Client: An arginine projects from a helix of my target, an adhesin from Actinomycetes, and forms a salt bridge with my nanobody.

The target sequence is: MLTLTENAQTAVETLTTRAGLPEEGGLRIAEQDSGGFELALVAEPAPGDDVVAQGAARVYVDQRTSQSLTDQQLDVEPSGTGTAFTLTRQ

The starting nanobody is: QVQLVESGGGLVQPGGSLRLSCAASGFTFSDYAMTWVRQAPGKGPEWIADIIGSGAKYRDDSTKGRFTISRDNAKNTLYLQMTSLKPEDTALYYCTAEAIKWYINQPPPDYRGPGTQVTVSS

Predicted structure:
């Protein structure tokens, strides 16, 4: 389904650790009605979320969004002084 | 427009107490991790504590146990309660905000206030 690059795995692990989230904490991806994707740091998955686990990284995908992310890869790239998550088709 | 405005600093004697406030506007306060940072003249920044939701994390051993971070999301305000103040606590204290909700293809937004001066002296 959705996959993570090694760089995305590291970024999620870093964000969740820096935020002091519990072990089940992760990055949640949810598609907006406008067609964009909202990202959130969460302490646990929402009911019905699909779970992508890779190492200590946890990525939670809203059930509606899971269909839109079939064959997608989560990666990261530099953006200004920060780091942005990106989605690309595989 | 985003604003972070600190207040409550000032001159206090050793052993005294102060409560700093950071008033926020222009963004959804509960969607941001909030941090207190201090910087003394000629020194680098020292991260004191951060808070996400109700979960506080203290990053500075020299202030741990003396300083308490809290937030009131209904008032869009972050607090730092300082007790047993020492001359080495003299610094500019400022708050920062980093988004815990944002969008794909963008870094999380972050903001910093101008700070409030705390001076601990006899």
């Amino acid at each position: 389904m959705l996959t993570l690059t090694e760089n995305a795995q590291t970024a999620v692990e870093t964000l969740t650790t820096r935020a002091g989230l519990p072990e089940e904490g992760g990055l949640r991806i949810a598609e907006q009605d406008s067609g964009g994707f909202e990202l959130a740091l969460v302490a646990e998955p929402a009911p019905g979320d699909d779970v992508v686990a890779q190492g200590a990284a946890r990525v939670y995908v809203d059930q509606r969004t899971s269909q839109s992310l079939t064959d997608q890869q989560l990666d990261v790239e530099p953006s200004g002084t920060g780091t942005a998550f990106t989605l690309t088709r595989q | 427009q985003v604003q972070l405005v600190e207040s409550g600093g000032g001159l206090v004697q050793p052993g005294g107490s102060l409560r700093l406030s950071c008033a926020a506007s222009g963004f959804t306060f509960s969607d941001y991790a909030m941090t207190w940072v201090r910087q003394a003249p000629g020194k680098g920044p020292e991260w004191i504590a951060d808070i996400i939701g109700s979960g506080a994390k203290y990053r500075d051993d020299s202030t741990k146990g003396r300083f308490t971070i809290s937030r009131d999301n209904a008032k869009n305000t972050l607090y730092l309660q300082m007790t047993s103040l020492k001359p080495e606590d003299t610094a500019l204290y400022y708050c920062t905000a980093e988004a815990i909700k944002w969008y794909i293809n963008q870094p999380p937004p972050d903001y910093r206030g101008p700070g409030t001066q705390v001076t601990v002296s006899s």

What surrounds that arginine?

Consultant: All the structures and binding outcomes here come from computational prediction, not from measurement. The arginine is target Arg18, and the binder's CDR2 lies beside it, over target Ala19 and Gly20. CDR3 makes backbone hydrogen bonds to the target's strands at Phe37, Leu39, Leu41 and Phe85, and sets its Trp102 among hydrophobic side chains. Each variant is compared with the best design so far, the reference.

Client: Binder Glu98, in CDR3, supplies the salt bridge to target Arg18. What does E98L do?

Consultant: It is predicted to bind better and becomes the reference. Leu98 rests against target Leu15 and Arg18, while binder Ala33 and Asp50 gain contacts nearby. Covering the helix's nonpolar surface, probably including the arginine's carbon stem, seems worth more here than the charge pair.

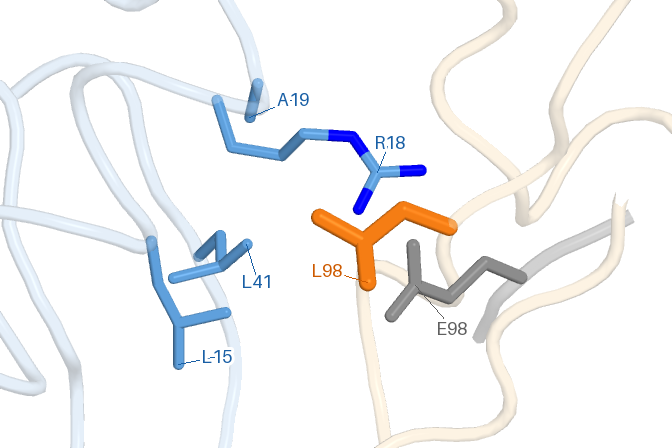
E98L beside target Leu15, Arg18, Ala19 and Leu41, with the old side chain gray, the new one orange and target residues blue. Throughout, dashed lines are the polar contacts of just the one model drawn; the text counts only contacts that most of the models share.

Client: Lys101 in CDR3 lies against target Ala40. How does K101M fare?

Consultant: Predicted affinity is much lower. The binder cannot be placed reliably, so there are no new contacts to explain the drop. The lost positive charge may matter.

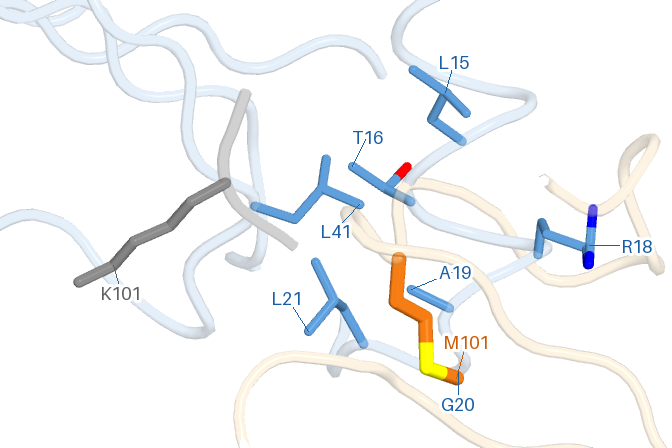
K101M laid onto the earlier design's pose, with target residues including Leu15, Arg18 and Leu41.

Client: And P107I? That CDR3 proline touches target Ser79, Gly82 and Thr83.

Consultant: This variant is far inferior by the score, and its position on the target is uncertain. Proline restricts the backbone, so it may hold CDR3 in a shape that isoleucine cannot maintain.

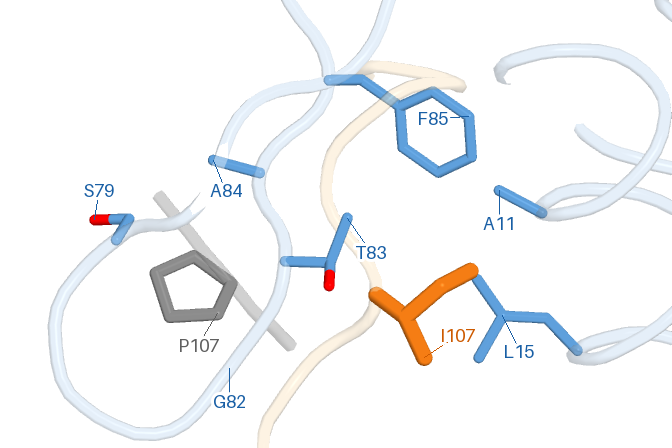
P107I overlaid on the earlier pose, with target residues including Ser79, Gly82 and Thr83.

Client: Tyr103 in CDR3 contacts target Gln32 and Glu38. What about Y103L?

Consultant: Predicted affinity is about the same, and the reference stays. Leu103 only grazes those residues and target Phe37 and Leu39, which suggests that the aromatic ring contributes little.

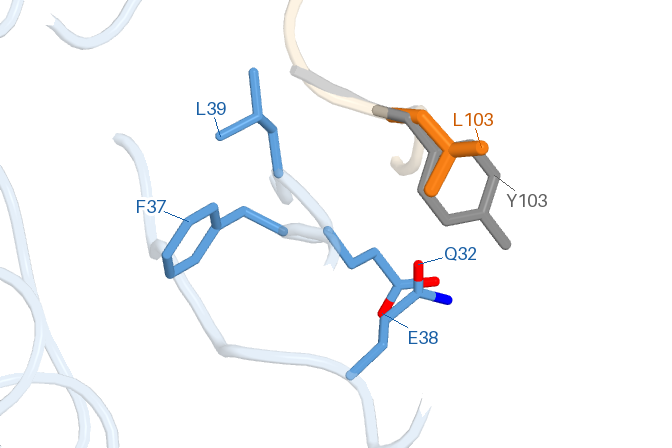
Y103L with target Gln32, Phe37, Glu38 and Leu39.

Client: Suppose that same tyrosine, against target Gln32 and Glu38, becomes arginine: Y103R.

Consultant: That is superior by the score and is carried forward. Arg103 merely brushes target Phe37 and Leu39, but CDR2 changes its contacts. Binder Tyr58 now meets target Leu21, Pro22 and Ala43, while binder Ile52, Lys57 and Arg59 each give up an earlier contact. The gain may come from that rearrangement, or from positive charge near target Glu38, although no salt bridge appears.

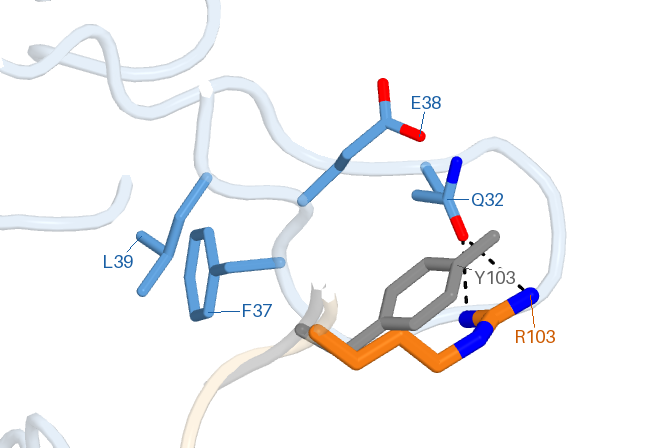
Y103R with target Gln32, Phe37, Glu38 and Leu39.

Client: Binder Pro107 now lies against target Ser79 and Gly82. What happens with P107A?

Consultant: It is predicted to bind much worse, and no dependable complex emerges. With both a small and a bulky replacement faring badly, the likely issue is loss of the proline ring rather than size.

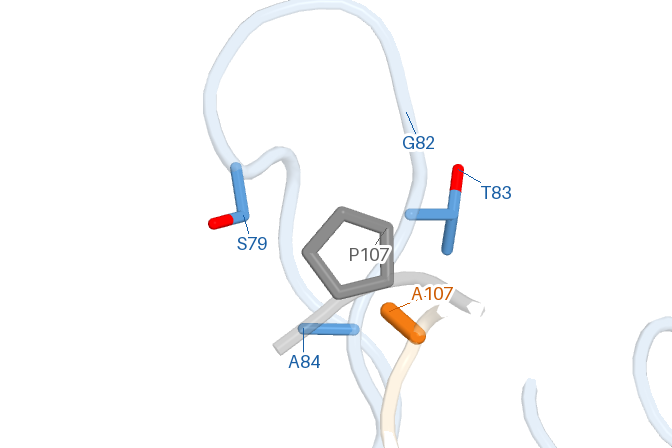
P107A superposed on the earlier pose, with target Ser79, Gly82, Thr83 and Ala84.

Client: Arg59 in CDR2 touches target Thr17 and hydrogen-bonds to its backbone. What does R59N give?

Consultant: Lower predicted affinity. Asn59 makes no lasting contact, and binder Tyr58 leaves its patch on the target. Asparagine can donate hydrogen bonds, but is probably too short to reach the helix.

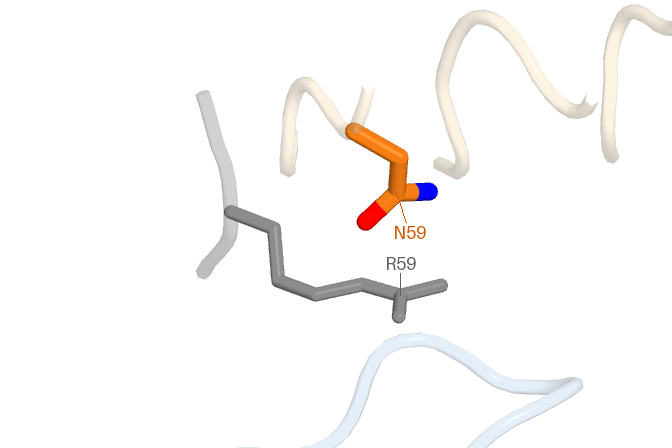
R59N with the old binder laid onto the new pose and no target residue close enough to draw.

Client: Asp110 in CDR3 has a salt bridge to target Arg18. How does D110E compare?

Consultant: It is inferior by the score. Glu110 keeps the bridge, but binder Tyr58 loses its contacts as binder Ile52 and Lys57 regain their older ones. The extra methylene may shift how the nanobody sits.

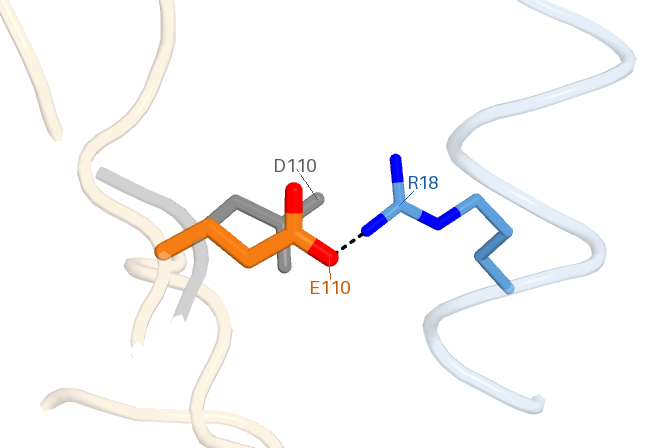
D110E with target Arg18.

Client: Ile100 in CDR3 shares a backbone hydrogen bond with target Leu41. What about I100T?

Consultant: Predicted affinity is higher, making this the new reference. Thr100 keeps the bond and also nestles against Leu41, while binder Trp102 adds contact with target Ala40. Threonine is branched like isoleucine and suits an extended backbone, but its smaller size may let the strands fit more closely.

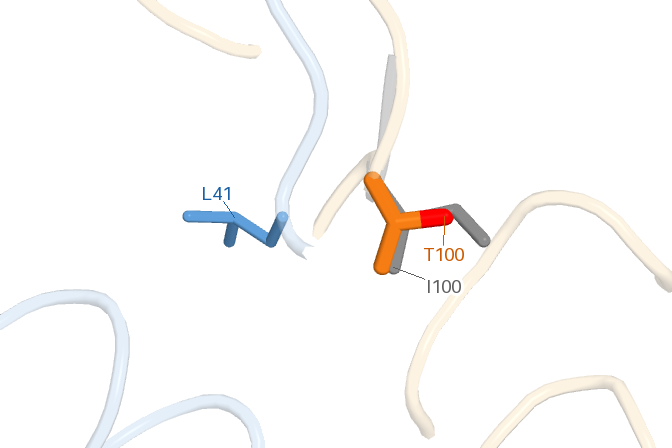
I100T with target Leu41.

Client: Binder Arg59 now touches target Gly20 as well as Thr17, with its hydrogen bond intact. What does R59W do?

Consultant: The variant is predicted to bind far worse. Trp59 still touches Thr17 but makes no hydrogen bond, and binder Tyr58 and Leu98 lose some contacts. A rigid ring apparently cannot replace arginine's flexible reach and polar tip.

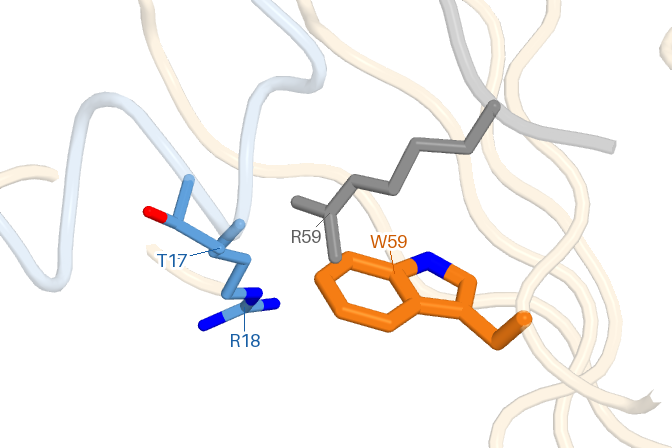
R59W with target Thr17 and Arg18, the old binder laid onto the new pose.

Client: What of Y58S, at the CDR2 tyrosine covering target Leu21, Pro22 and Ala43?

Consultant: By the score it is greatly inferior. Ser58 has no stable hold on the target, and binder Arg59 loses its packing against target Thr17. Serine is presumably too small and polar to cover this hydrophobic patch.

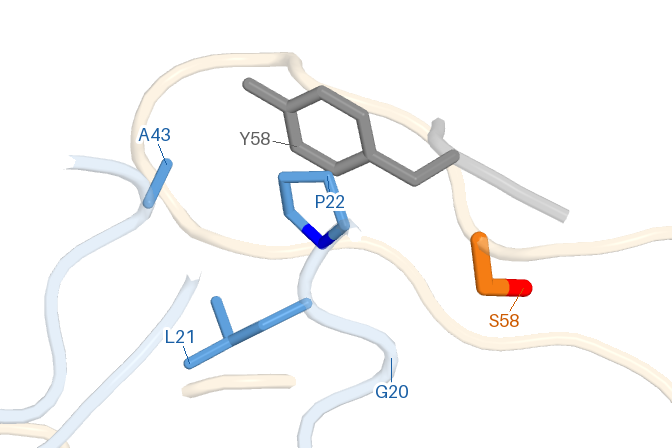
Y58S with target Gly20, Leu21, Pro22 and Ala43.

Client: Asn105 in CDR3 bonds to target Phe85, backbone to backbone. And N105G?

Consultant: It is predicted to bind about equally well, so asparagine stays. Gly105 makes the same hydrogen bond, suggesting that the main chain does the work here.

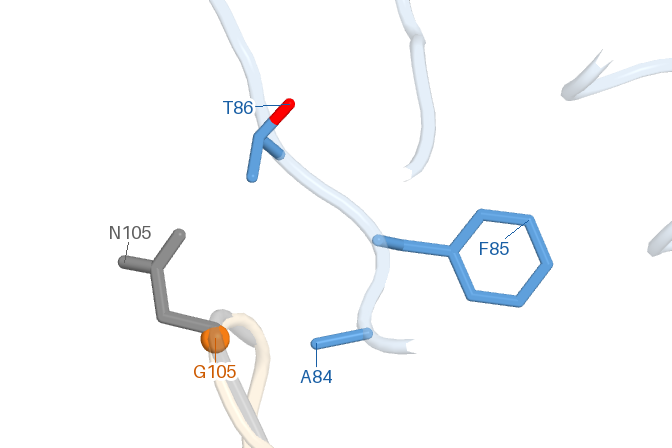
N105G with target Ala84, Phe85 and Thr86.

Client: Ala33 in CDR1 sits against target Ala19. How does A33I turn out?

Consultant: Much lower in predicted affinity. Ile33 still meets Ala19, but binder Tyr58 comes off its patch and binder Lys57 and Arg59 resume their starting contacts. The added bulk probably pushes the binder into a less favorable position.

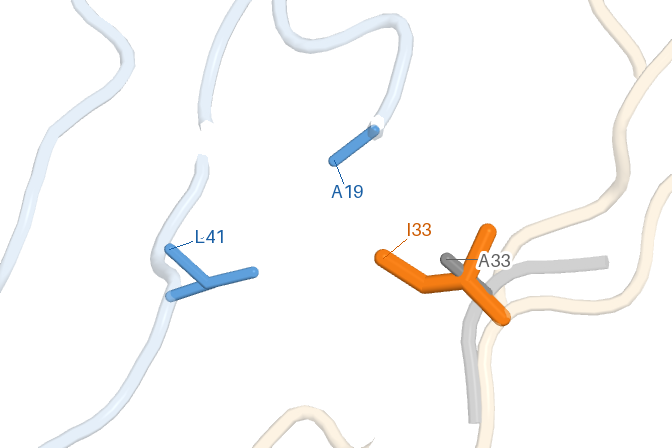
A33I with target Ala19 and Leu41.

Client: In this reference, binder Lys101 only skims target Glu38, Leu39 and Ala40. What does K101R change?

Consultant: It is level by the score and is not adopted. Arg101 forms a salt bridge with Glu38, whose benefit may be offset by the cost of shedding water. Taken with the methionine variant, this suggests that either positive residue serves.

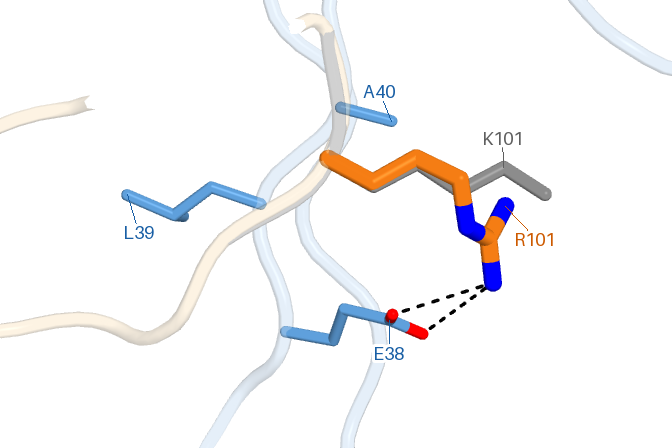
K101R with target Glu38, Leu39 and Ala40.

Client: Ala97, near the base of CDR3, has only glancing contact with target Arg18. What about A97Q?

Consultant: Predicted affinity is far lower. Gln97 finds no consistent partner on the target. Binder Asp50 gains a salt bridge to Arg18, but binder Ala33 and Tyr58 lose contacts, so the larger side chain may disturb how the loops meet the helix.

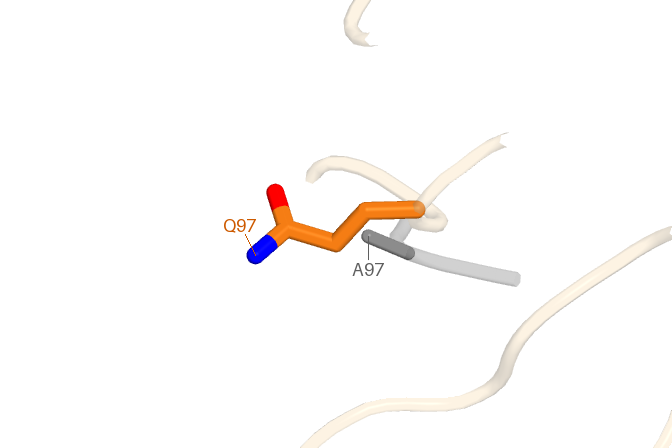
A97Q, with no target residue near enough to be drawn.

Client: Thr35 in CDR1 also lightly touches target Arg18. How does T35I fare?

Consultant: It is predicted to bind much worse. Ile35 still scarcely reaches Arg18, but binder Trp47 now contacts that arginine, and binder Tyr58 loses its patch. The harm seems indirect, perhaps because a larger, nonpolar residue alters the binder's seating.

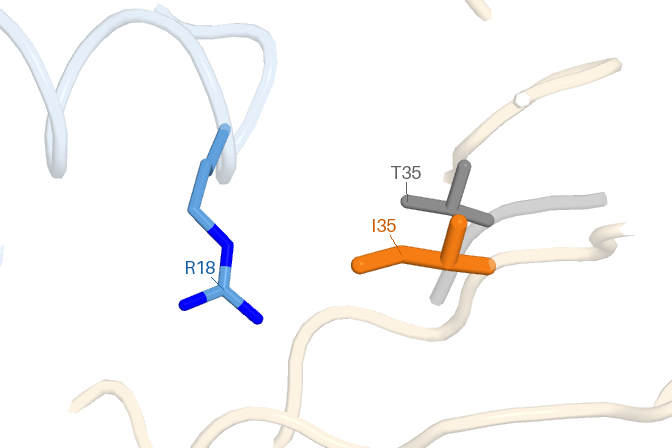
T35I with target Arg18.

Client: Take binder Arg59 again, hydrogen-bonded to target Thr17 and touching Gly20. What follows from R59Q?

Consultant: A variant far inferior by the score. Gln59 does not stay in contact with the target, and binder Tyr58 disengages too. Since asparagine, tryptophan and glutamine all fall short, arginine's combination of length, charge and hydrogen bonding probably matters.

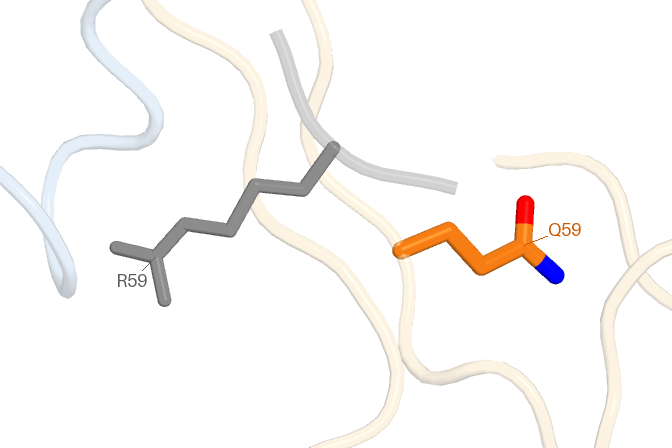
R59Q with the old binder overlaid on the new pose and no target residue within drawing range.

Client: Ile104 in CDR3 has a backbone hydrogen bond to target Phe37 and touches Phe37, Leu39, Thr86 and Leu87. What does I104A do?

Consultant: Predicted affinity is essentially unchanged, and the reference stands. Ala104 retains the bond and the contacts with Phe37 and Leu39, so reaching Thr86 and Leu87 appears to add little.

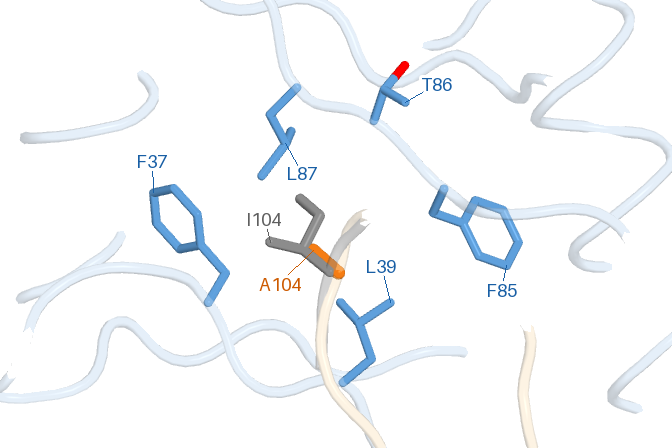
I104A with target Phe37, Leu39, Phe85, Thr86 and Leu87.

Client: And Y58F, at the binder tyrosine resting on target Leu21, Pro22 and Ala43?

Consultant: The two are comparable by the score, so tyrosine remains. Phe58 covers the same residues. Set beside the serine variant, this points to the ring as the useful part and the hydroxyl as dispensable.

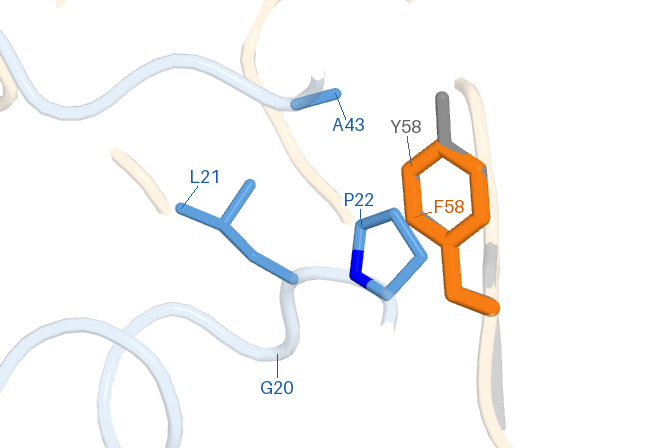
Y58F with target Gly20, Leu21, Pro22 and Ala43.

Client: Which design is best overall?

Consultant: The one carrying the substitutions E98L, Y103R and I100T. It is predicted to bind far better than the starting nanobody, and its interface is modelled with confidence.

Its sequence is: QVQLVESGGGLVQPGGSLRLSCAASGFTFSDYAMTWVRQAPGKGPEWIADIIGSGAKYRDDSTKGRFTISRDNAKNTLYLQMTSLKPEDTALYYCTALATKWRINQPPPDYRGPGTQVTVSS

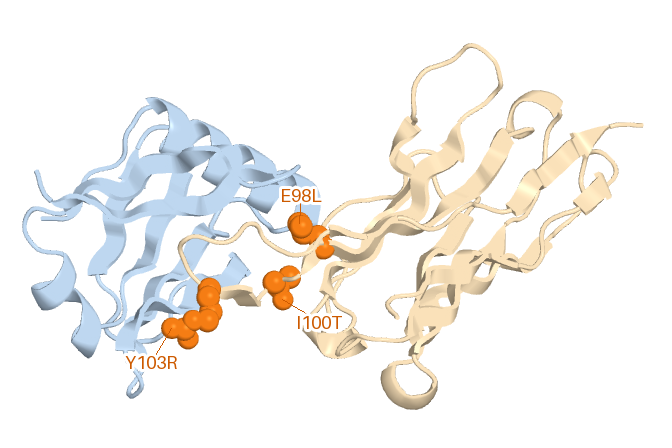
The whole final complex, with the target pale blue, the binder pale orange and the side chains that differ from the start as orange spheres.

Client: What does this target want from a binder?

Consultant: The predictions favor a CDR3 that pairs its backbone with the target's strands through binder positions 100, 102, 104 and 105. Threonine is preferred to isoleucine at 100, while 104 and 105 each tolerate a smaller residue. Binder Trp102 lies among target Leu15, Leu27, Leu39, Leu41 and Phe85 and looks like the anchor, though no variant tests it. The loop also does best with proline at 107, a positive residue at 101 and arginine at 103, which in the final design hydrogen-bonds to the backbone of target Gly35.

Around target Arg18, the favored arrangement combines nonpolar contact from binder Leu98 with a salt bridge from binder Asp110 and a hydrogen bond from binder Thr96. In CDR2, it is an aromatic ring at 58 over target Leu21, Pro22 and Ala43, with arginine at 59 reaching the backbone of target Thr17.

The predictions argue against replacing binder Pro107 or Arg59, removing the charge at 101 or the ring at 58, and enlarging binder positions 33, 35, 97 or 110. Each of those enlargements costs binder Tyr58 contacts, so a substitution that preserves its own local interactions still needs checking across the whole interface.